# Reading a minibinder interface on a Chitinophaga LytTR-type protein

The surface this binder covers has two main parts. One is an exposed strand edge near the target's N-terminus, flanked by a helix rich in isoleucine and leucine. The other is a second strand edge farther along the chain, where leucines lie among arginines. The target is an HTH LytTR-type domain-containing protein from Chitinophaga, and the sequence used may be just one domain of it.

Target sequence: MKIFFEESEAVAASKIKELISAINPGVEVVKITLQDRIPVQRYLVRKGTRLFPVSVNDIAYFYVKDRFSCIRTIDGTEHIIGKSLDDIELEVDSTVFFRANRQFIVNYSSIRQVHACFNGKLKVWLSPGIAEDVIVSRLKAAEFRKWLGE

Starting minibinder, 71 residues: LEPLILYILYLAMQIKDENVDLRIRVDKNGKYLDILLSNKKTGNSASIRIDVADEDAFEMIKDFFDEFKSQ

Co-folded model of the target and the binder:
Amino acid sequence: MKIFFEESEAVAASKIKELISAINPGVEVVKITLQDRIPVQRYLVRKGTRLFPVSVNDIAYFYVKDRFSCIRTIDGTEHIIGKSLDDIELEVDSTVFFRANRQFIVNYSSIRQVHACFNGKLKVWLSPGIAEDVIVSRLKAAEFRKWLGE
Amino acid sequence: LEPLILYILYLAMQIKDENVDLRIRVDKNGKYLDILLSNKKTGNSASIRIDVADEDAFEMIKDFFDEFKSQ
């Protein structure tokens, strides 16, 4: 077993690294890279007193609601995950999920329509539906079209 | 935070599978603890975020490891 401890900016983290090294000297400080990581298969979320596994195969999209990151499942259920979309983006399969903007990471299978909007932006319709407009910026539109045409 | 990390390492050492990797991340304020387990051979992989101040944090960590091993 390899144990990876990710780099942290907090002073408390350096003491934790010391404790980990004392117990298991094989521990490495690692920055996550997109090339060599295994995509997360499921997220465990708290539901009352129990953990509830949410398979990424059941996730239609991740989104931000009132400062919280949320999962929308294909059946329409919402789960608060608490983890930032920046972190989630690094963990999920990028051939399946795309970071559409700061507020959305979308599953390829959940995209119903994509329409061109003003100034080269794209509007995305998702299933299950959401009230907020999902807009891909002009700068990211070419990357999004390439990801879609696979 | 230190007792939670020691507990995670204790549980991880009980996993007798060389294909299993553990990743631990602590946010900059020490408020949250992310645990990722992955099996490189089977593709079994799971993630959880633990609130360090949650009175159920130890139980949640145990349940997370049990769920991973059950897959």
């Amino acid at each position: 077993m390899k144990i990876f401890f990710e780099e942290s900016e907090a002073v408390a983290a350096s003491k934790i690294k010391e404790l980990i090294s004392a117990i298991n000297p094989g521990v490495e400080v690692v920055k996550i890279t997109l090339q060599d990581r295994i995509p997360v298969q499921r997220y465990l979320v708290r539901k009352g007193t129990r953990l509830f596994p949410v398979s990424v195969n059941d996730i239609a999209y991740f989104y931000v609601k009132d400062r919280f990151s949320c999962i929308r499942t294909i059946d329409g259920t919402e789960h608060i995950i608490g983890k930032s979309l920046d972190d989630i983006e690094l963990e999920v399969d990028s051939t399946v999920f795309f970071r559409a903007n700061r507020q959305f990471i979308v599953n390829y299978s959940s995209i119903r329509q994509v329409h061109a909007c003003f100034n080269g932006k794209l509007k995305v319709w998702l299933s299950p539906g959401i009230a907020e407009d999902v807009i891909v910026s002009r700068l990211k539109a070419a990357e999004f079209r390439k990801w879609l045409g696979e | 935070l230190e007792p939670l990390i020691l507990y995670i390492l204790y549980l991880a050492m009980q996993i007798k599978d060389e294909n299993v990797d553990l990743r631990i991340r602590v946010d900059k304020n020490g408020k949250y603890l992310d645990i990722l387990l992955s099996n490189k051979k089977t593709g079994n992989s799971a993630s959880i975020r633990i609130d360090v101040a949650d009175e159920d944090a130890f139980e949640m960590i145990k349940d997370f490891f049990d769920e991973f091993k059950s897959q």

All structures and outcomes here are computed predictions, and none has been tested experimentally.

In the starting model, the binder's first strand pairs with target Lys2, Phe4 and Glu6, while its first helix rests on target Ile16, Leu19, Ile20 and Ile23. Its third strand pairs with target Gln41, Arg42 and Leu44, and its second helix covers target Arg42, Leu44, Arg46 and Leu51. Every swap is made in the binder, and each mutant is built on and compared with the current lead, initially the starting design.

## A12M/D21R/R25E/Q71L

A12M/D21R/R25E/Q71L is predicted to be severely damaging. The model cannot place this mutant reliably, so only the old contacts guide us. Binder Ala12 in the first helix touches target Met1, Asp21 in the first strand hydrogen-bonds to the backbone of target Lys2, and the terminal Gln71 lies against target Arg42.

Binder Arg25, also in the first strand, forms salt bridges with target Glu6 and Asp87. A glutamate there would face two like charges, a plausible cause of trouble, although four simultaneous swaps prevent a firm assignment.

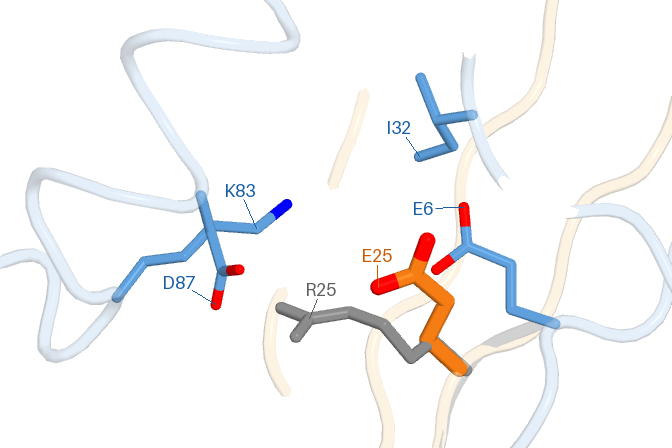
R25E, with the mutant overlaid on the earlier design's pose, near target Glu6, Lys83 and Asp87; the old side chain is gray, the new one orange and the target's residues blue. These views use one predicted model apiece and draw its polar contacts as dashes; a bond that most other predictions lack is treated as absent in the text.

## L1M/L22V/R25E/Q71F

With L1M/L22V/R25E/Q71F, predicted affinity falls steeply. Again no dependable pose emerges. Binder Leu1 has no consistent target contact in the lead, whereas Leu22 pairs its backbone with target Lys2 and Phe4 and rests its side chain on Ile3, which a shorter valine might reach less well. Both mutants so far reverse the charge of binder Arg25 and replace Gln71, so neither swap is isolated. The starting design remains the lead.

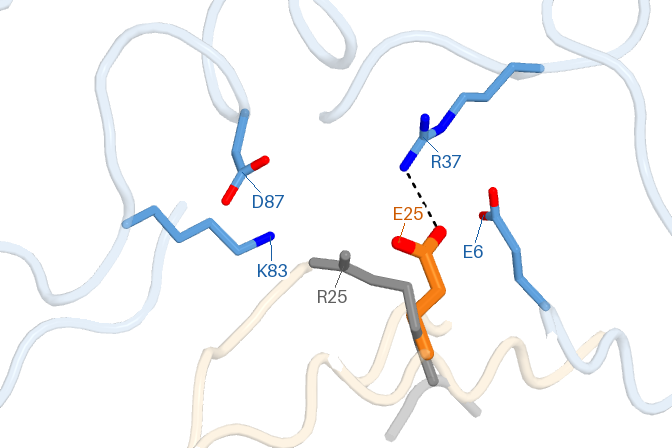
R25E beside target Glu6, Arg37, Lys83 and Asp87.

## M60F

M60F is predicted to be advantageous. In the binder's second helix, Met60 lies against target Arg46 and Leu51. Phenylalanine keeps both partners and also reaches Thr49. A broad, rigid ring probably covers the leucine and the nonpolar stem of the arginine better than a flexible methionine does. Elsewhere, binder Arg25 loses its packing against target Asp87, and binder Asp56 its packing against target Arg46. M60F becomes the current lead.

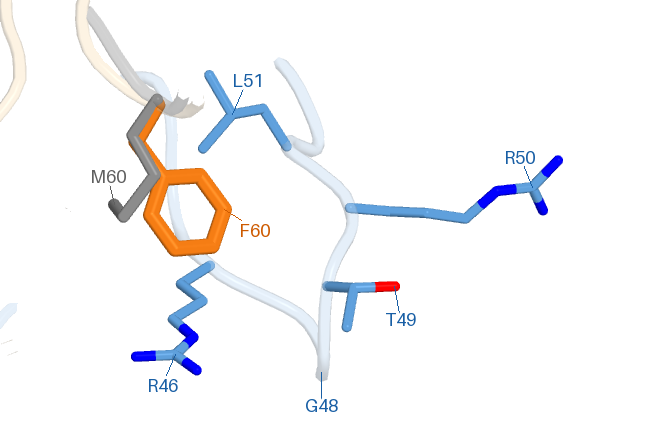
M60F with target Arg46, Thr49 and Leu51.

## S45A

S45A scores above the current lead. Binder Ser45, in the third strand, hydrogen-bonds to the backbone of target Pro39 and Gln41. Alanine gives up those side-chain bonds, preserves the backbone pairing with Gln41 and Arg42, and gains a contact with target Val40.

A hydrogen bond at an interface must repay the cost of stripping water from its partners. Here a small nonpolar group against valine seems to be the better bargain. The lead now carries S45A and M60F.

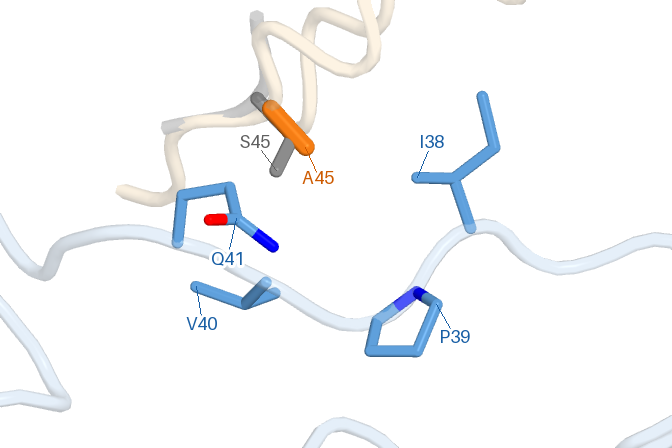
S45A next to target Pro39, Val40 and Gln41.

## A46L

A46L makes the modelled interaction much weaker. Binder Ala46, the next residue along the third strand, touches target Arg42. Leucine touches both Arg42 and Leu44, but binder Glu67 loses its packing against Arg42. The larger side chain may crowd the place where the binder's second helix meets the target. An added hydrophobic contact is therefore no guarantee of improvement.

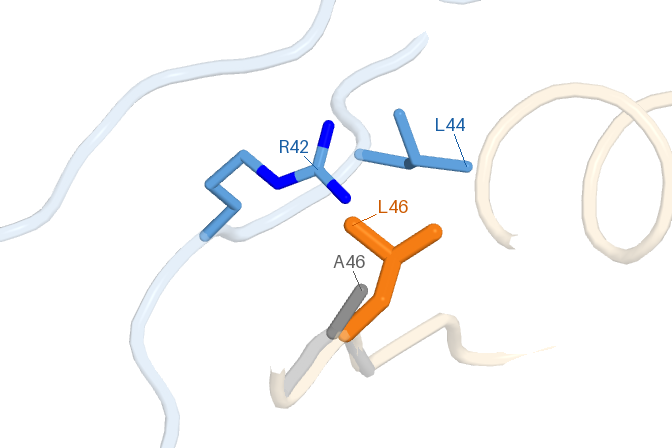
A46L with target Arg42 and Leu44.

## E18Y/R23W/A45Y/R49Y

E18Y/R23W/A45Y/R49Y scores far below the lead. Four large aromatic side chains arrive together, and the model finds no convincing arrangement of the complex. In the lead, binder Glu18 only grazes target Met1, Arg23 lies on target Phe4 and Arg37, Ala45 meets target Val40, and Arg49 forms a salt bridge with target Asp87. Tyrosine may be too big for position 45 and cannot keep the salt bridge at 49, but the individual effects cannot be separated.

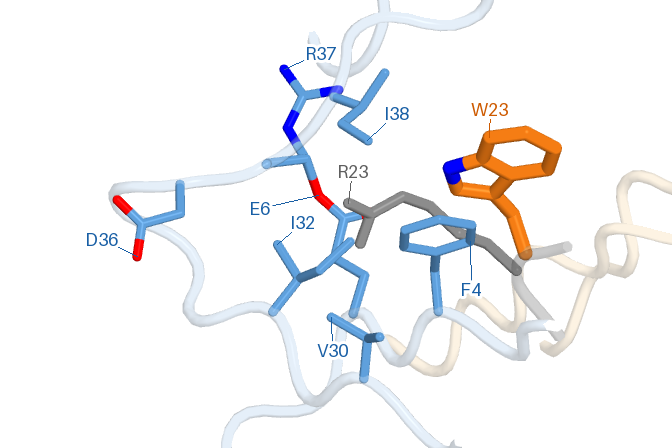
R23W among target Phe4, Ile32 and Arg37.

## L9F

L9F is predicted to be tolerated, with essentially no change. From the binder's first helix, Leu9 contacts target Ile3, Ile20 and Ile23. Phenylalanine retains the first two and loses Ile23. This hydrophobic patch appears to accept either shape without rewarding the larger one, and the lead keeps leucine.

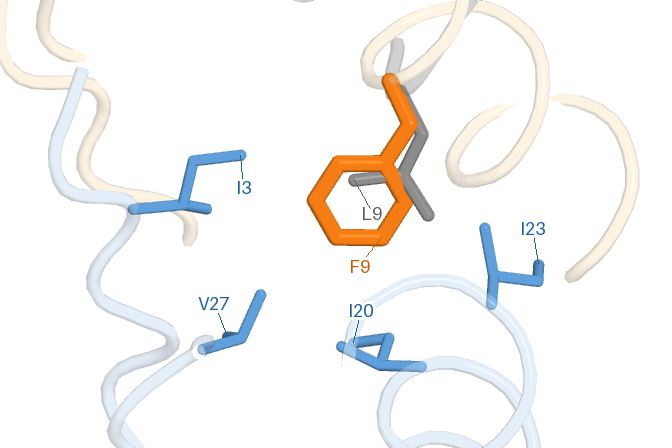
L9F against target Ile3, Ile20 and Ile23.

## I5L/R23Y/N29E/R49G

I5L/R23Y/N29E/R49G scores about level with the lead. In the binder's first helix, Leu5 keeps target Ile16 and trades Ile20 for Leu19. Binder Tyr23 keeps target Phe4 and Arg37, adds Ile32, and removes a positive charge from beside Arg37. The new loop residue Glu29 merely brushes target Ala10.

Binder Gly49 loses the salt bridge to target Asp87 and most of the contact with Gly82 and Lys83. Elsewhere, binder Leu1, Leu9 and Met13 pick up target Val11, Leu19 and Val27, respectively. Gains and losses may cancel, or each may be small. None of these swaps enters the lead here.

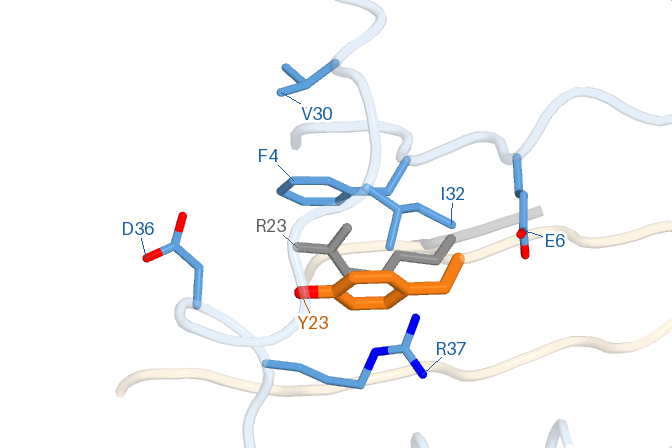
R23Y with target Phe4, Ile32 and Arg37.

## E67M

Predicted affinity drops sharply with E67M. Binder Glu67, in the second helix, lies against target Arg42 and Leu44 and forms a salt bridge with the arginine. Methionine offers comparable length without the charge, and the mutant has no reliable pose. Since this is a single swap, it suggests that the charge pair matters a good deal.

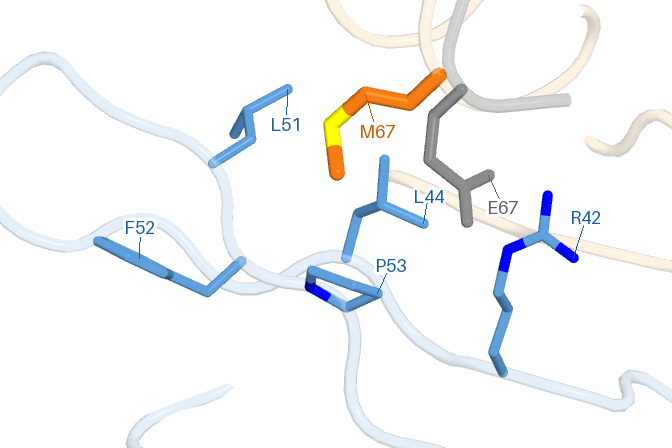
E67M near target Arg42, Leu44 and Pro53.

## E18L

E18L is predicted to be highly damaging. The binding mode becomes uncertain, even though binder Glu18 sits in a loop and makes only a glancing contact with target Met1. The contacts do not explain this result. It does offer another suspect for the earlier mutant containing E18Y.

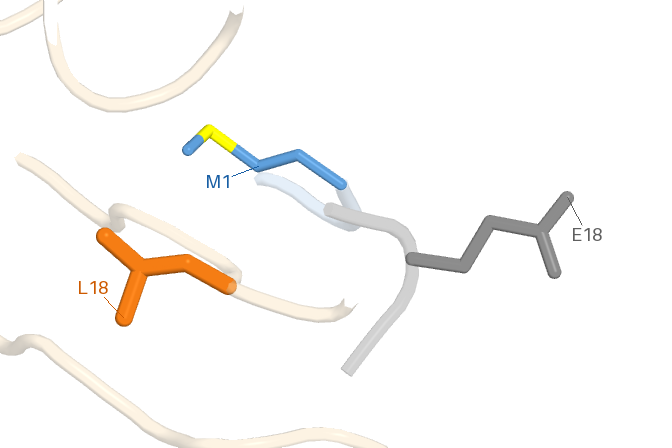
E18L near target Met1, with the mutant overlaid on the earlier design's pose.

## I24Q

The modelled interaction gets weaker with I24Q. Binder Ile24, in the first strand, pairs its backbone with target Phe4 and Glu6 and sets its side chain against Phe5. Glutamine keeps all these contacts, so the difference probably lies in their quality. A polar amide is a poorer neighbor for this hydrophobic surface, and glutamine favors strand geometry less than isoleucine does.

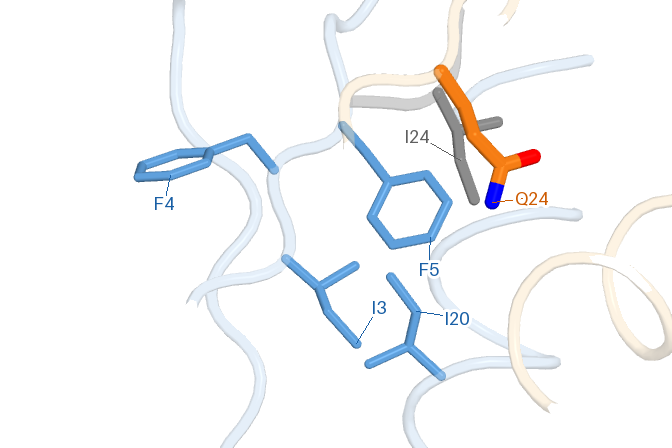
I24Q beside target Phe4, Phe5 and Ile20.

## A46Q

A46Q scores far below the lead. With glutamine replacing binder Ala46 next to target Arg42, the model no longer settles on a trustworthy pose. A nonpolar and a polar replacement have now both fared badly here. Both are larger than alanine, so lack of room is the simplest inference.

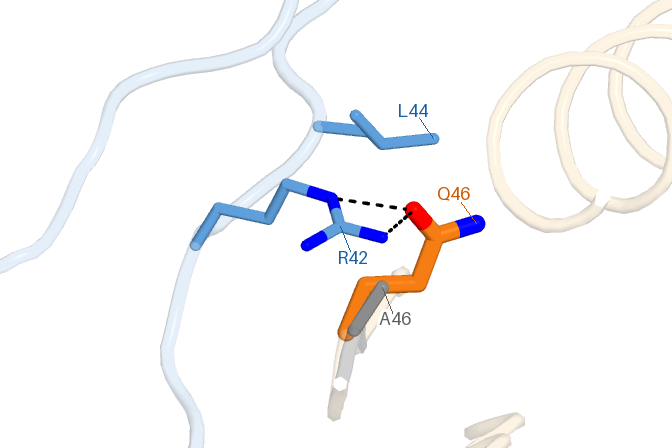
A46Q with target Arg42 and Leu44.

## E67D

E67D lowers predicted affinity. Binder Asp67 retains the salt bridge with target Arg42 and the contact with Leu44, but no longer packs along the arginine. The loss is milder than with methionine. Together, the two mutants suggest that negative charge matters most at this position and that glutamate's extra methylene improves the fit.

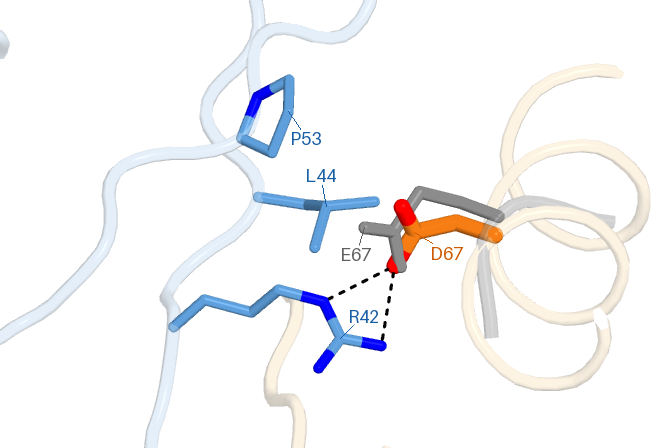
E67D near target Arg42, Leu44 and Pro53.

## F64I

With F64I, the modelled interaction becomes far weaker. Binder Phe64 extends from the second helix onto target Leu44, and the isoleucine mutant cannot be docked with confidence. Isoleucine is also hydrophobic, but it is shorter and branches close to the backbone. It may leave a gap over Leu44 or disturb the packing of the helix itself.

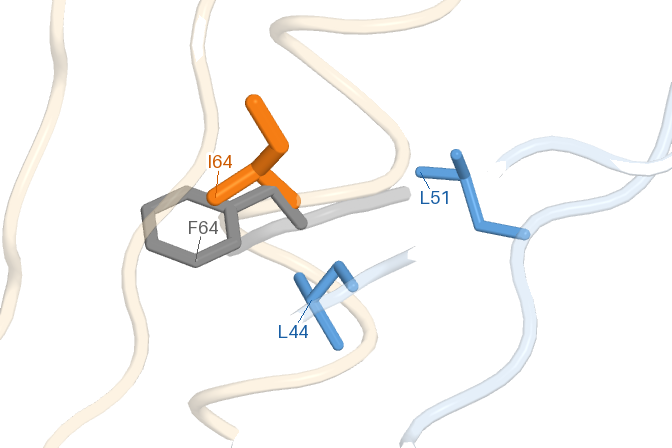
F64I with target Leu44 and Leu51.

## L6K/R23Y/K40R/D63M

Predicted affinity rises with L6K/R23Y/K40R/D63M. In the binder's first helix, Lys6 keeps target Leu19 but lets go of Ile23. Binder Tyr23 again adds target Ile32 to Phe4 and Arg37 while removing a like-charge pairing. In a binder loop, Arg40 rests on target Ile38, which lysine scarcely reached. In the second helix, Met63 puts a nonpolar side chain on target Leu51 in place of an aspartate and also reaches Arg50.

Binder Arg25, though unchanged, regains its packing on target Asp87 and adds a salt bridge with Glu91, while coming close to the positive Lys83. Better nonpolar coverage is a reasonable explanation for the gain, but no single swap can take credit, and R23Y also appeared in a neutral mutant. All four are carried into the lead.

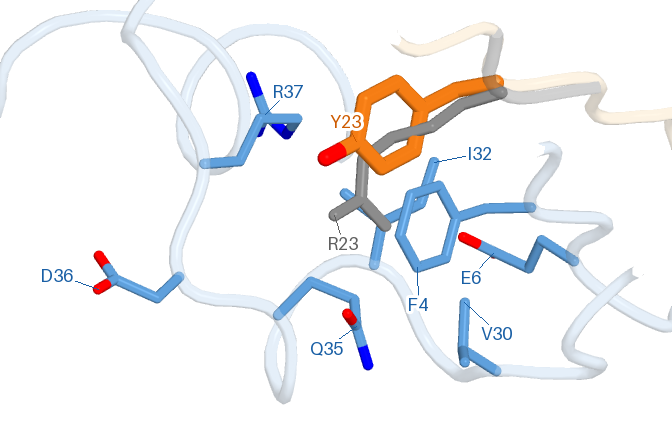
R23Y alongside target Phe4, Ile32 and Arg37.

## A12M/D17S/E18Y/A45I

A12M/D17S/E18Y/A45I is predicted to be very damaging. No credible pose remains to inspect. In the lead, binder Ala12 contacts target Met1, and the loop residues Asp17 and Glu18 just skim it. Binder Ala45 sits against target Val40, where isoleucine might crowd the paired strands. Replacing Glu18 was already costly on its own with leucine, however, so the loss cannot be pinned on position 45.

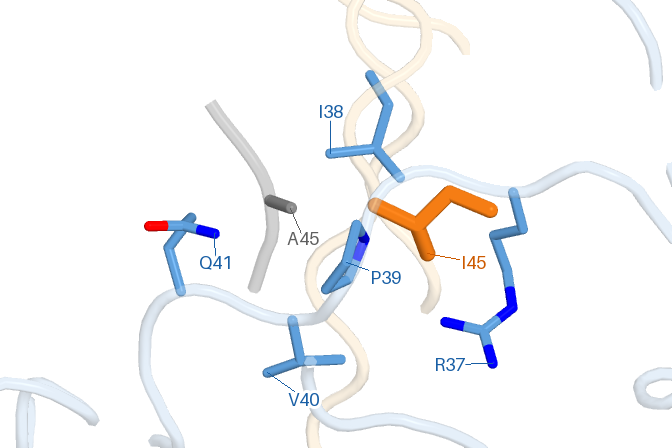
A45I near target Pro39, Val40 and Gln41, with the mutant overlaid on the earlier design's pose.

## The resulting design

The best design overall carries L6K/R23Y/K40R/S45A/M60F/D63M. It scores far above the starting design, and its interface is predicted with confidence.

Final sequence: LEPLIKYILYLAMQIKDENVDLYIRVDKNGKYLDILLSNRKTGNAASIRIDVADEDAFEFIKMFFDEFKSQ

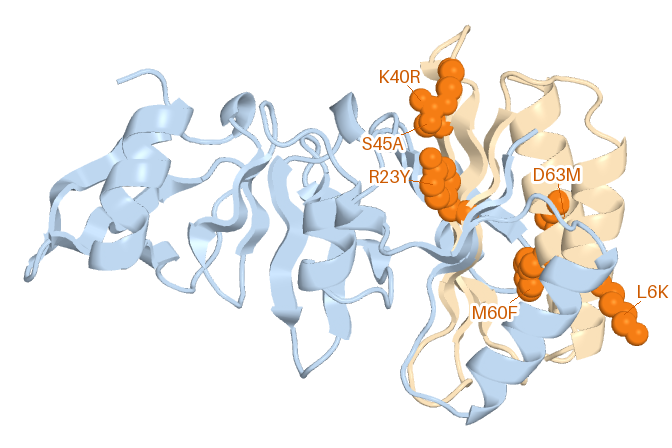
The whole final complex, with the target in pale blue, the binder in pale orange and the side chains that differ from the start as orange spheres.

## What this target wants from a binder

The predictions favor a binder that pairs with both strand edges, through positions 22 and 24 on one side and 45 and 47 on the other. Around the first edge they favor hydrophobic side chains: isoleucine at 24 against target Phe5, and leucine or phenylalanine at 9 against target Ile3 and Ile20. Along the second they favor small ones, with alanine at 45 against target Val40 and at 46 against target Arg42.

On the binder's second helix, the predictions favor phenylalanine at 60 over target Arg46 and Leu51, phenylalanine at 64 over Leu44, and glutamate at 67 to pair with Arg42. Tyr23, Arg40 and Met63 fit the modelled surface, and binder Arg25 complements target Glu6, Asp87 and Glu91, but the evidence for these comes only from combined swaps.

The changes to avoid, on these predictions, are enlarging binder Ala46, making Ile24 polar, shrinking Phe64, and shortening or neutralizing Glu67. Reversing the charge of Arg25 is suspect, and Glu18 is best kept even though its contacts do not reveal why.